# Designing a Helical Minibinder against a GYD Domain-Containing Protein

## The site and the starting interface

The target is a GYD domain-containing protein from an SAR202 cluster bacterium; the sequence may be one domain of it.

Target: MPRFILELAPSNGFYKSLVDNPRDRMTELAPVMQQAGLTWEQRYYVVGENKLIDIVSGDSDAVQALLLAVMSSPGFASATCRQITTSAETVPILQRAKESSFRPPSSS

Starting minibinder, 84 residues: HDDEELEEELRRLRRSLAFRIFIYFELYDDEEFRALLRDFVRVAKARDGADGDSDDDRALDFAFRTLKSFAKRLERFVERYDRQ

Predicted starting complex, target first:
Amino acid sequence: MPRFILELAPSNGFYKSLVDNPRDRMTELAPVMQQAGLTWEQRYYVVGENKLIDIVSGDSDAVQALLLAVMSSPGFASATCRQITTSAETVPILQRAKESSFRPPSSS
Amino acid sequence: HDDEELEEELRRLRRSLAFRIFIYFELYDDEEFRALLRDFVRVAKARDGADGDSDDDRALDFAFRTLKSFAKRLERFVERYDRQ
């Protein structure tokens, strides 16, 4: 399952709403995202910036559709998305890279 | 077959509604919208989680109609809010 890092800048009112009524926004919305076939793994608030970091896994076209919907919304000032892999997920990718690497001639 | 097409349409409708809830929550973060959010999750989970892996044609058709009814509720809510 592909994994992505989303960086979102919410518009005015987001932080005021949560300061006025502290909640775990991820707990409220994670079940909604799961209905779209997306697993919301974690949300981080970047200290000192207007930036949310969401780790989401799911099909890349579904995540791209979410990103484009977010970008068209007045609720967010900006949004970016990049694919990421964990250390463990990267091991088989490294194996494929090793198979494509230059090998000096040998008596094999 | 018709079941594969209905399942695909159900997935698209569910995704569309989930994304609309996600992006509108920032704009409409109040108690009425939170109630709509909870109802969406309850309705969607009742079809996927409670019955397991049902592929009965009637269950799929009912799930589709239920989500379409919810979509109309969401649209009416958004229209009322925008008129303020």
């Amino acid at each position: 399952m592909p994994r992505f890092i989303l960086e979102l800048a919410p518009s005015n009112g987001f932080y005021k709403s949560l300061v006025d009524n502290p909640r775990d926004r991820m707990t409220e919305l994670a079940p909604v995202m799961q209905q779209a076939g997306l697993t919301w793994e974690q949300r981080y608030y970047v200290v000192g910036e207007n930036k949310l970091i969401d780790i989401v896994s799911g099909d890349s076209d579904a995540v791209q559709a979410l990103l484009l919907a977010v970008m068209s919304s007045p609720g967010f000032a900006s949004a970016t998305c990049r694919q990421i892999t964990t250390s463990a997920e990267t091991v088989p990718i490294l194996q494929r890279a090793k198979e494509s690497s230059f090998r000096p001639p040998s008596s094999s | 077959h018709d079941d594969e097409e209905l399942e695909e349409e159900l997935r698209r409708l569910r995704r569309s509604l989930a994304f609309r809830i996600f992006i509108y929550f920032e704009l409409y973060d109040d108690e009425e919208f939170r109630a709509l959010l909870r109802d969406f999750v309850r309705v969607a989970k009742a079809r996927d989680g409670a019955d397991g892996d049902s592929d009965d044609d009637r269950a799929l058709d009912f799930a589709f109609r239920t989500l379409k009814s919810f979509a109309k509720r969401l649209e009416r809510f958004v229209e009322r809010y925008d008129r303020q």

Nothing here has been tried at the bench: structures and rankings alike are model predictions.

The target's site is largely greasy. Helix residues L29, V32, A36, A62, A65, L66, A69 and V70 form most of it, with W40 on a strand nearby. Charge gathers at one edge, where R23, R25 and E28 lie close together.

The binder meets this surface with two helices and the loop between them. On helix 1, F19 and F22 sit among the oily residues, while F25 and E26 reach R25. On helix 2, L37, F40 and V41 lie along the target's L29, V32 and P31. Each design below is compared with the baseline, the best design so far.

## The loop and the helix ends beside it

The first design combines A18S + D29E. In the baseline, A18 packs against the target's V32, and D29, in the loop, hydrogen-bonds to S17 and forms a salt bridge with R25. The design ranks worse, so the baseline stays. S18 still touches V32 and bonds to its backbone; E29 keeps the R25 salt bridge but loses S17. The longer acid also comes close to the target's E28, and that like charge may hurt.

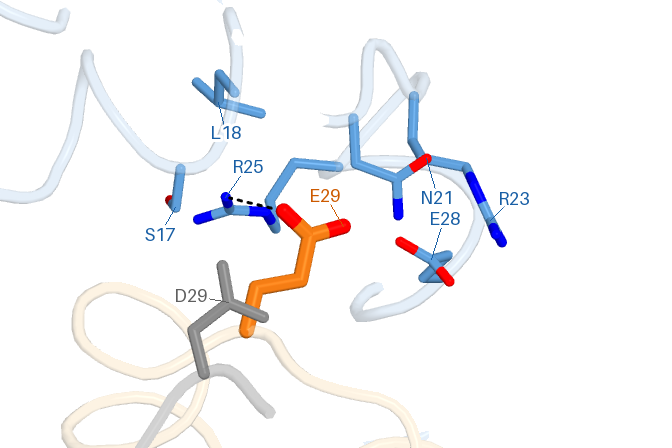
Close-up of D29E, with the old side chain gray, the new one orange, and target residues including S17, R25 and E28 blue. Dashes in these pictures mark polar contacts in a single prediction; the description keeps to bonds found in a majority of the models.

Next comes F19G + E26H + F40K. F19 packs on the target's A36, L38, A65 and L66; E26 touches F14 and pairs with R25; F40 covers V32 and Q35. This design ranks far worse and is dropped. The model offers no dependable placement for the new residues. Glycine has no side chain to fill F19's space, a likely part of the problem.

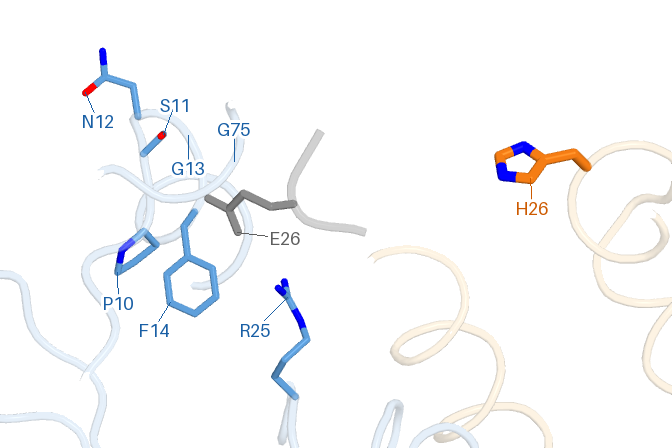
Close-up of E26H, laid onto the earlier design's pose, with target residues including F14 and R25.

D29T + R34E + V41F returns to the loop. D29 holds S17 and R25, R34 forms a salt bridge with the target's E28 despite sitting near R23, and V41 packs on P31. The result ranks far worse, leaving the baseline unchanged. No reliable interface is predicted, but E34 would probably place a negative charge near E28, where a positive one had paired.

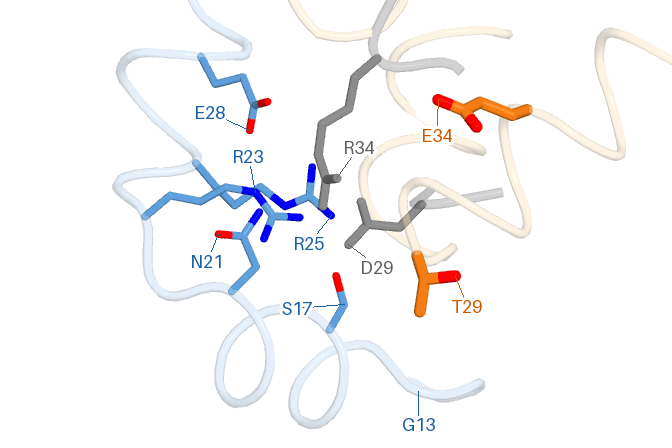
Close-up of D29T and R34E, with target residues including S17, R23, R25 and E28.

## The aromatic contacts and the acid at 26

F19Y + F40K + A44P changes both helices. F19 sits among A36, L38, A65 and L66 of the target, F40 lies on V32 and Q35, and A44 touches Q35. The design ranks far worse, and none of it is kept. Its contacts cannot be read with confidence. One suspect is K40, which swaps an oily ring for a charge beside V32.

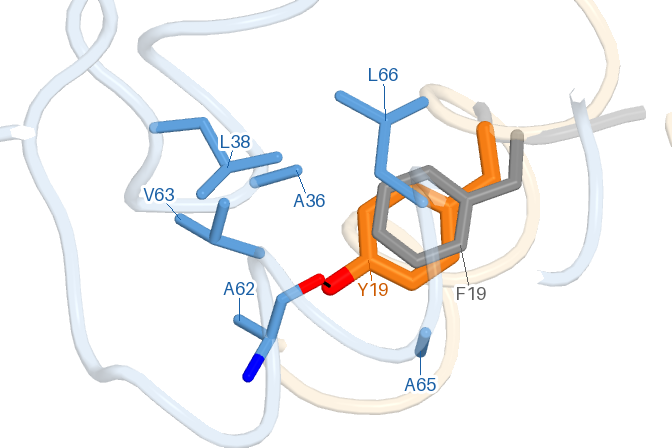
Close-up of F19Y, with target residues including A36, L38, A65 and L66.

In I21L + E26D + E31V, I21 packs on the target's V32, E26 touches F14 and pairs with R25, and E31 has no steady contact. The design ranks worse, so all three swaps are set aside. L21 still covers V32, and V31 remains without a partner. D26 only grazes R25, perhaps because its side chain is shorter. Nearby, F25 shifts toward F14 and G75.

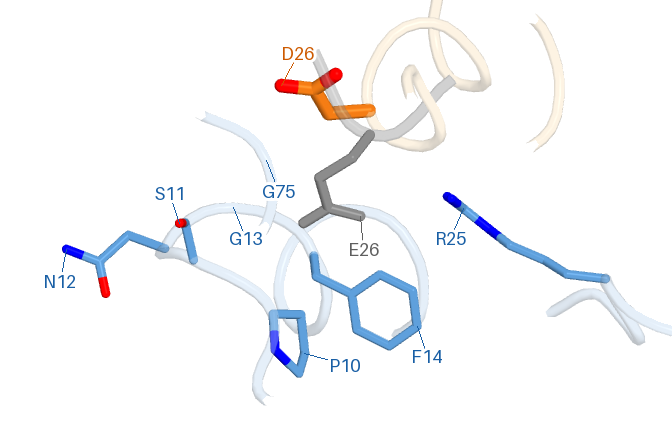
Close-up of E26D, with target residues including F14, R25 and G75.

R15F + F19Y + V41D follows. R15 lies against the target's A36 and A62, F19 against A36, L38, A65 and L66, and V41 against P31. This too ranks worse, and the baseline holds. F15 packs on Q35, A36 and G37. Y19 keeps most of its packing and bonds to the backbone of A62, but loses L38. D41 scarcely meets P31, a poor partner for a charge, which may contribute.

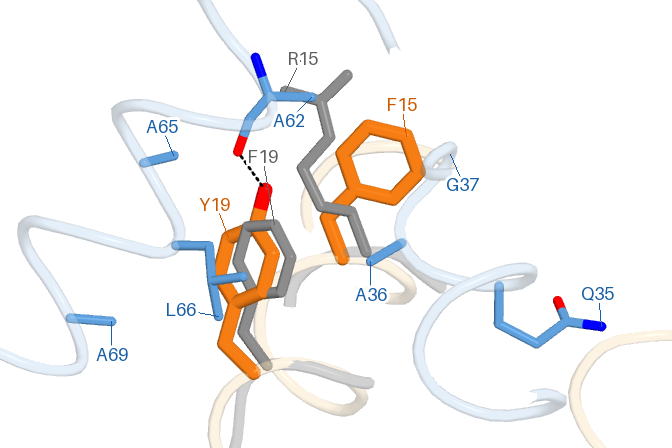
Close-up of R15F and F19Y, with target residues including Q35, A36, A62 and L66.

## The helix 1 face toward V32

A18Y + E31Q pairs a contact residue with a bystander: A18 packs on the target's V32, while E31 has no steady contact. The design ranks far worse and is not adopted. No trustworthy pose emerges. Tyrosine is much larger than alanine, so crowding near V32 is a reasonable guess.

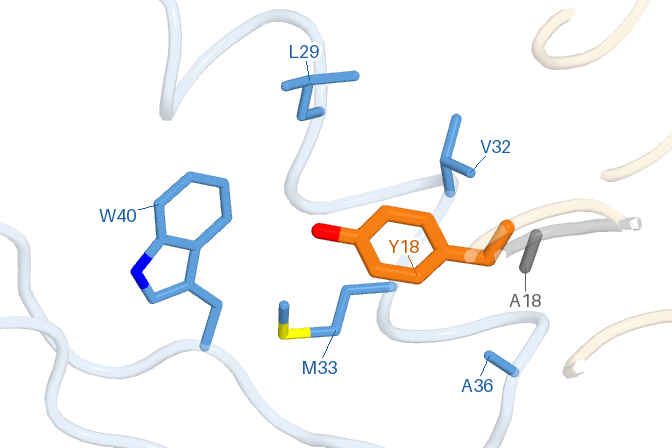
Close-up of A18Y, with target residues including V32, M33 and A36.

R15E + I21E + V41I alters residues that touch the target's A36 and A62, V32, and P31, respectively. It ranks far worse, and the baseline remains. The model cannot settle the new side chains. E21 would set a charge against greasy V32, a plausible cost, though the other swaps may share the blame.

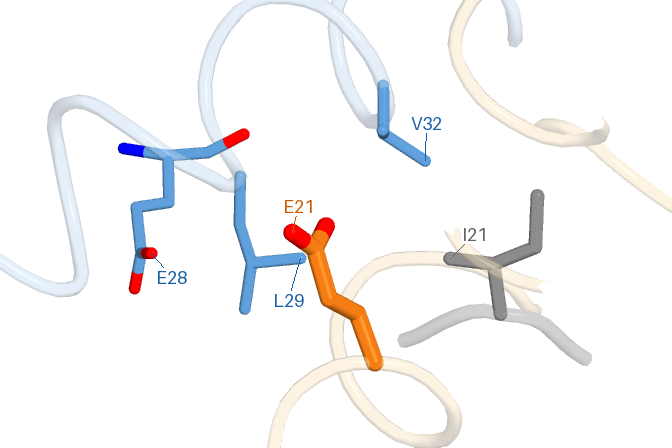
Close-up of I21E, laid onto the earlier design's pose, with target residues E28, L29 and V32.

## Position 25, the loop and the helix 2 face

R14I + F25Y + D29G touches three places. R14 packs on the target's Q35; F25 packs on R25, E28 and L29; D29 bonds to S17 and pairs with R25. The design ranks better and becomes the baseline, carrying all three swaps forward. I14 still covers Q35. Y25 keeps the ring's packing and adds a hydrogen bond to E28, which may help. G29 gives up its firm contacts, so that polar pairing is evidently not essential here.

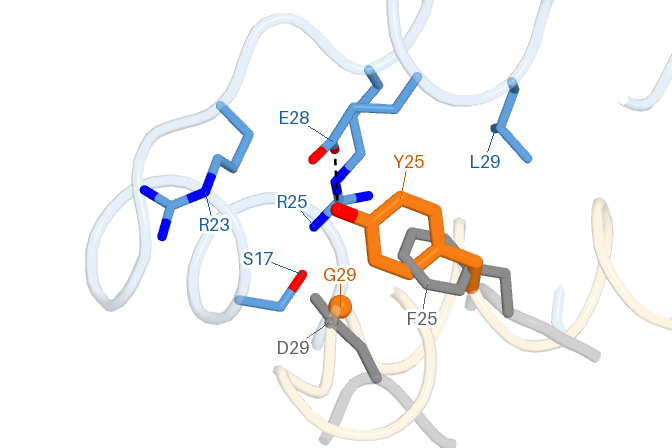
Close-up of F25Y and D29G, with target residues including S17, R25, E28 and L29.

L37A + F40V trims helix 2. L37 now packs on the target's E28, L29 and V32, and F40 on V32 and Q35. The design ranks better, and both swaps join the baseline. A37 and V40 each keep only V32, while R15 loses a salt bridge with D61. With fewer contacts on show, the interface does not explain the gain.

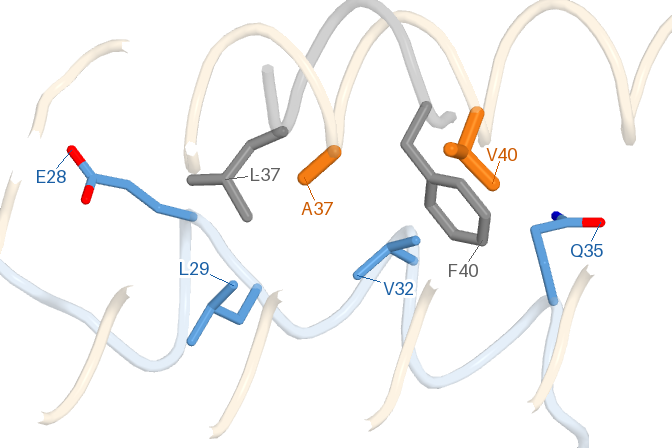
Close-up of L37A and F40V, with target residues E28, L29, V32 and Q35.

## The charged edge around R25 and R43

In Y25L + E26D + Y28F, Y25 packs on the target's R25, E28 and L29 and bonds to E28. E26 now packs on F14 and F76 and pairs with both R25 and R43, while Y28 only brushes S17. The design ranks far worse, and the baseline stands. L25 keeps L29 alone, D26 loses R43, and F28 has no steady contact. Leucine's lack of a ring and a hydroxyl may matter.

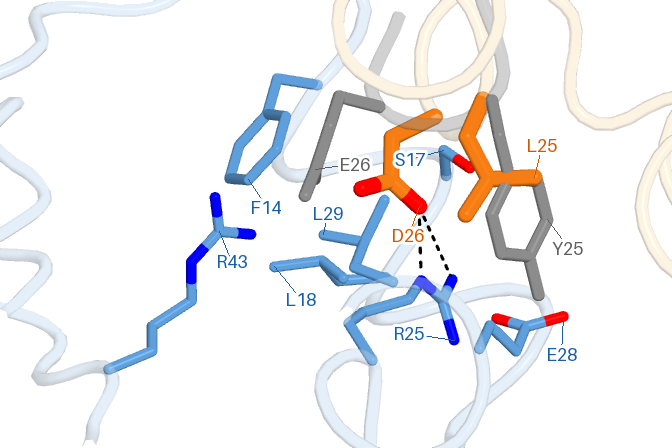
Close-up of Y25L and E26D, with target residues including R25, E28, L29 and R43.

A18R + E26N + K45F replaces A18, on the target's V32; E26, paired with R25 and R43; and K45, at the fringe of Q35. It ranks far worse and goes no further. The new contacts are too uncertain to interpret. Asparagine is uncharged, so it cannot form E26's salt bridges, which probably counts against it.

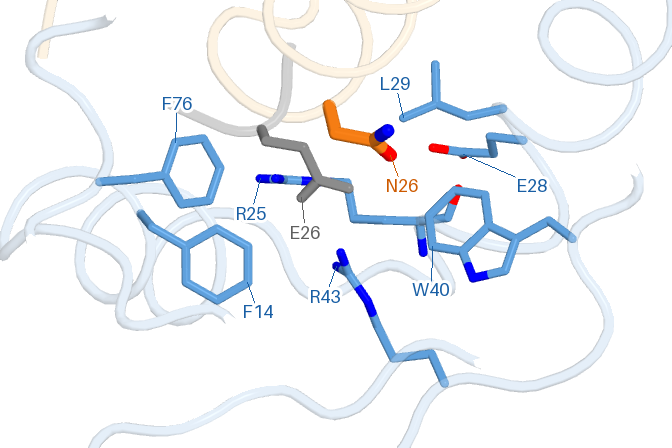
Close-up of E26N, laid onto the earlier design's pose, with target residues including F14, R25, R43 and F76.

A18L + Y25F + L27Y adds bulk at two sites and removes a hydroxyl at a third. A18 touches the target's V32, Y25 meets R25, E28 and L29, and L27 packs on G75. The design ranks far worse, so the baseline is kept. L18 reaches V32, Q35 and A36; F25 keeps E28 and L29; Y27 packs on F14 and G75 and bonds to the backbones of S11 and G75. Yet I14 and R15 lose their packing, perhaps because L18 crowds them.

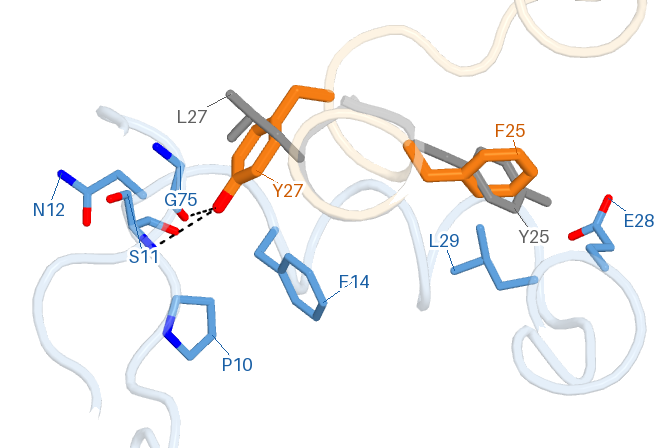
Close-up of Y25F and L27Y, with target residues including S11, F14, E28 and G75.

## The oily pocket beneath F22 and I23

R15D + F22D + E26W reaches the pocket. R15 packs on the target's A36 and A62, F22 on L29, W40, L66 and V70, and E26 on F14 and F76 while pairing with R25 and R43. The design ranks far worse and is left behind. Its pose is unclear, but D22 would bring charge into a strongly nonpolar pocket, a likely penalty.

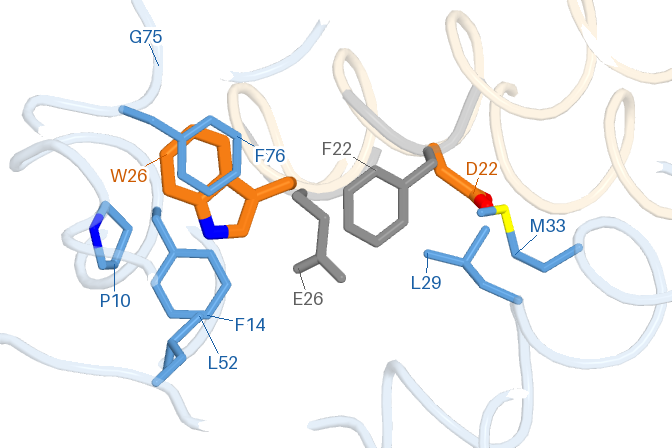
Close-up of F22D and E26W, laid onto the earlier design's pose, with target residues including F14, L29, M33 and F76.

I23R + Y25I + R34N changes I23, which packs on the target's A69 and V70; Y25, on R25, E28 and L29; and R34, paired with E28. The design ranks far worse, and the baseline is untouched. No firm contacts can be assigned. R23 would exchange an oily side chain for a charged one beside A69 and V70, one probable fault.

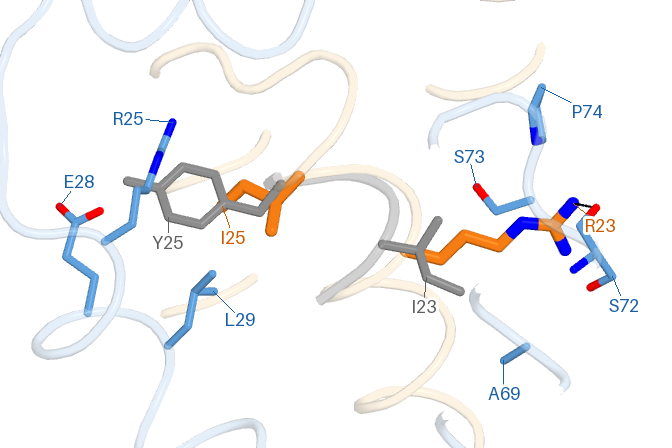
Close-up of I23R and Y25I, with target residues including R25, E28, L29 and A69.

## The far part of helix 2

V41A + K45E changes V41, which packs on the target's P31 and V32, and K45, which just reaches Q35. The design ranks about the same, so the baseline is retained. A41 keeps both partners and E45 still only skims Q35, which fits the flat result. Y25 does lose its contacts with E28.

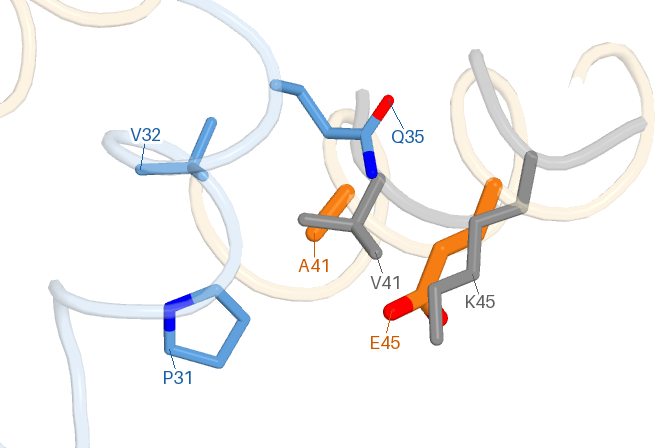
Close-up of V41A and K45E, with target residues P31, V32 and Q35.

## The F19 groove and its neighbors

F19I + I21V works on helix 1. F19 packs on the target's M33, L38, A65 and L66; I21 merely grazes L29. The design ranks worse, and neither swap is kept. I19 touches A36, A65 and L66 but loses M33 and L38, while V21 has no steady contact. The smaller, ringless isoleucine probably fills the groove less well.

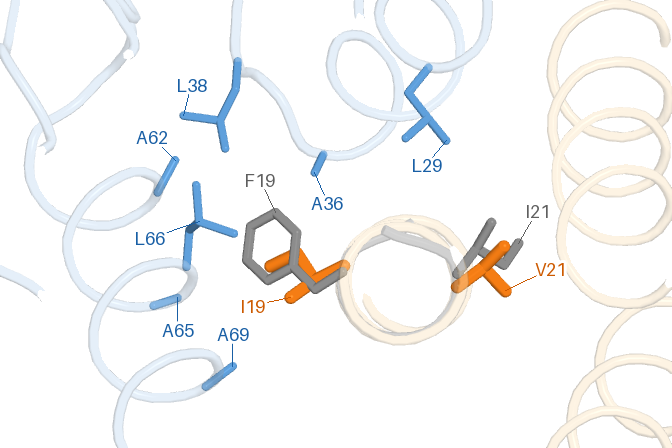
Close-up of F19I and I21V, with target residues including L29, L38, A65 and L66.

R15F + E26M replaces R15, on the target's A36 and A62, and E26, which pairs with R25 and R43 beside F14 and F76. It ranks far worse, and the baseline continues. F15 adds A65 to its packing. M26 packs on L8, R43 and F76, with a backbone hydrogen bond to R25, but has no charge for the two arginines, a likely loss.

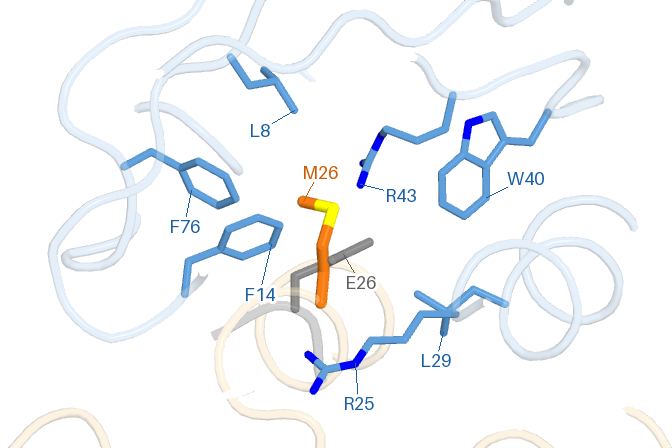
Close-up of E26M, with target residues including L8, R25, R43 and F76.

I23V + E26D makes two side chains shorter. I23 packs on the target's A69 and V70; E26 pairs with R25 and R43 and packs on F14 and F76. The design ranks worse and is not carried forward. V23 holds V70 and gains F76 but loses A69. D26 keeps the R43 salt bridge, but its backbone alone bonds to R25. The shorter acid may not serve both arginines.

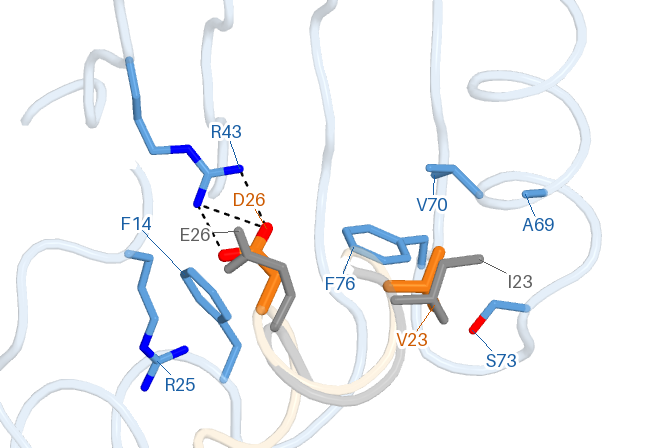
Close-up of I23V and E26D, with target residues including R25, R43, A69 and F76.

## The best design and what this target wants

The best design is the last baseline, carrying R14I + F25Y + D29G + L37A + F40V. It ranks far better than the start.

Final design: HDDEELEEELRRLIRSLAFRIFIYYELYGDEEFRALARDVVRVAKARDGADGDSDDDRALDFAFRTLKSFAKRLERFVERYDRQ

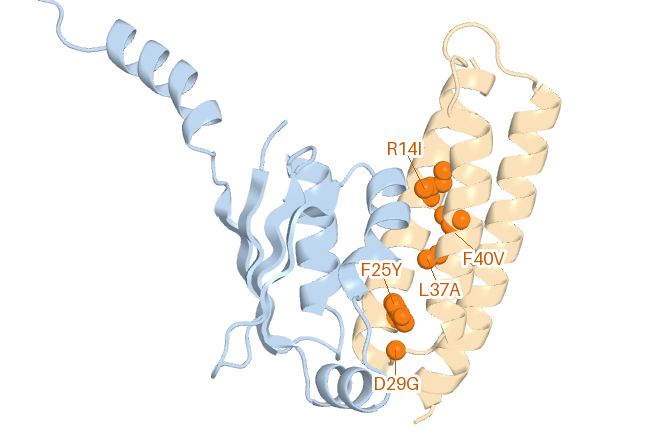
The whole complex, with the target pale blue, the binder pale orange, and side chains that differ from the start as orange spheres.

The predictions favor an oily core on helix 1. F19 is best left as phenylalanine: glycine, tyrosine and isoleucine all appear in designs that rank lower. F22 and I23 suit the nonpolar pocket around L66, A69 and V70, where charge looks risky.

At the charged edge, they favor glutamate at 26, facing the target's R25 and R43. Every replacement tried there, even aspartate, sits in a lower-ranked design, though always beside other swaps. Tyrosine at 25 combines packing with a possible bond to E28, but that bond comes and goes, so it may not be decisive. R34, opposite E28, is best kept positive.

Small residues seem to suit position 18, where serine, tyrosine, arginine and leucine all accompany losses. On helix 2, modest nonpolar side chains at 37, 40 and 41 look sufficient against V32 and P31; lysine at 40 and aspartate at 41 appear only in lower-ranked designs. In the loop, glycine at 29 is acceptable in the best design.

Because every design changes several residues at once, these are leanings rather than isolated effects. More contacts do not guarantee a better predicted rank, and fewer do not rule one out.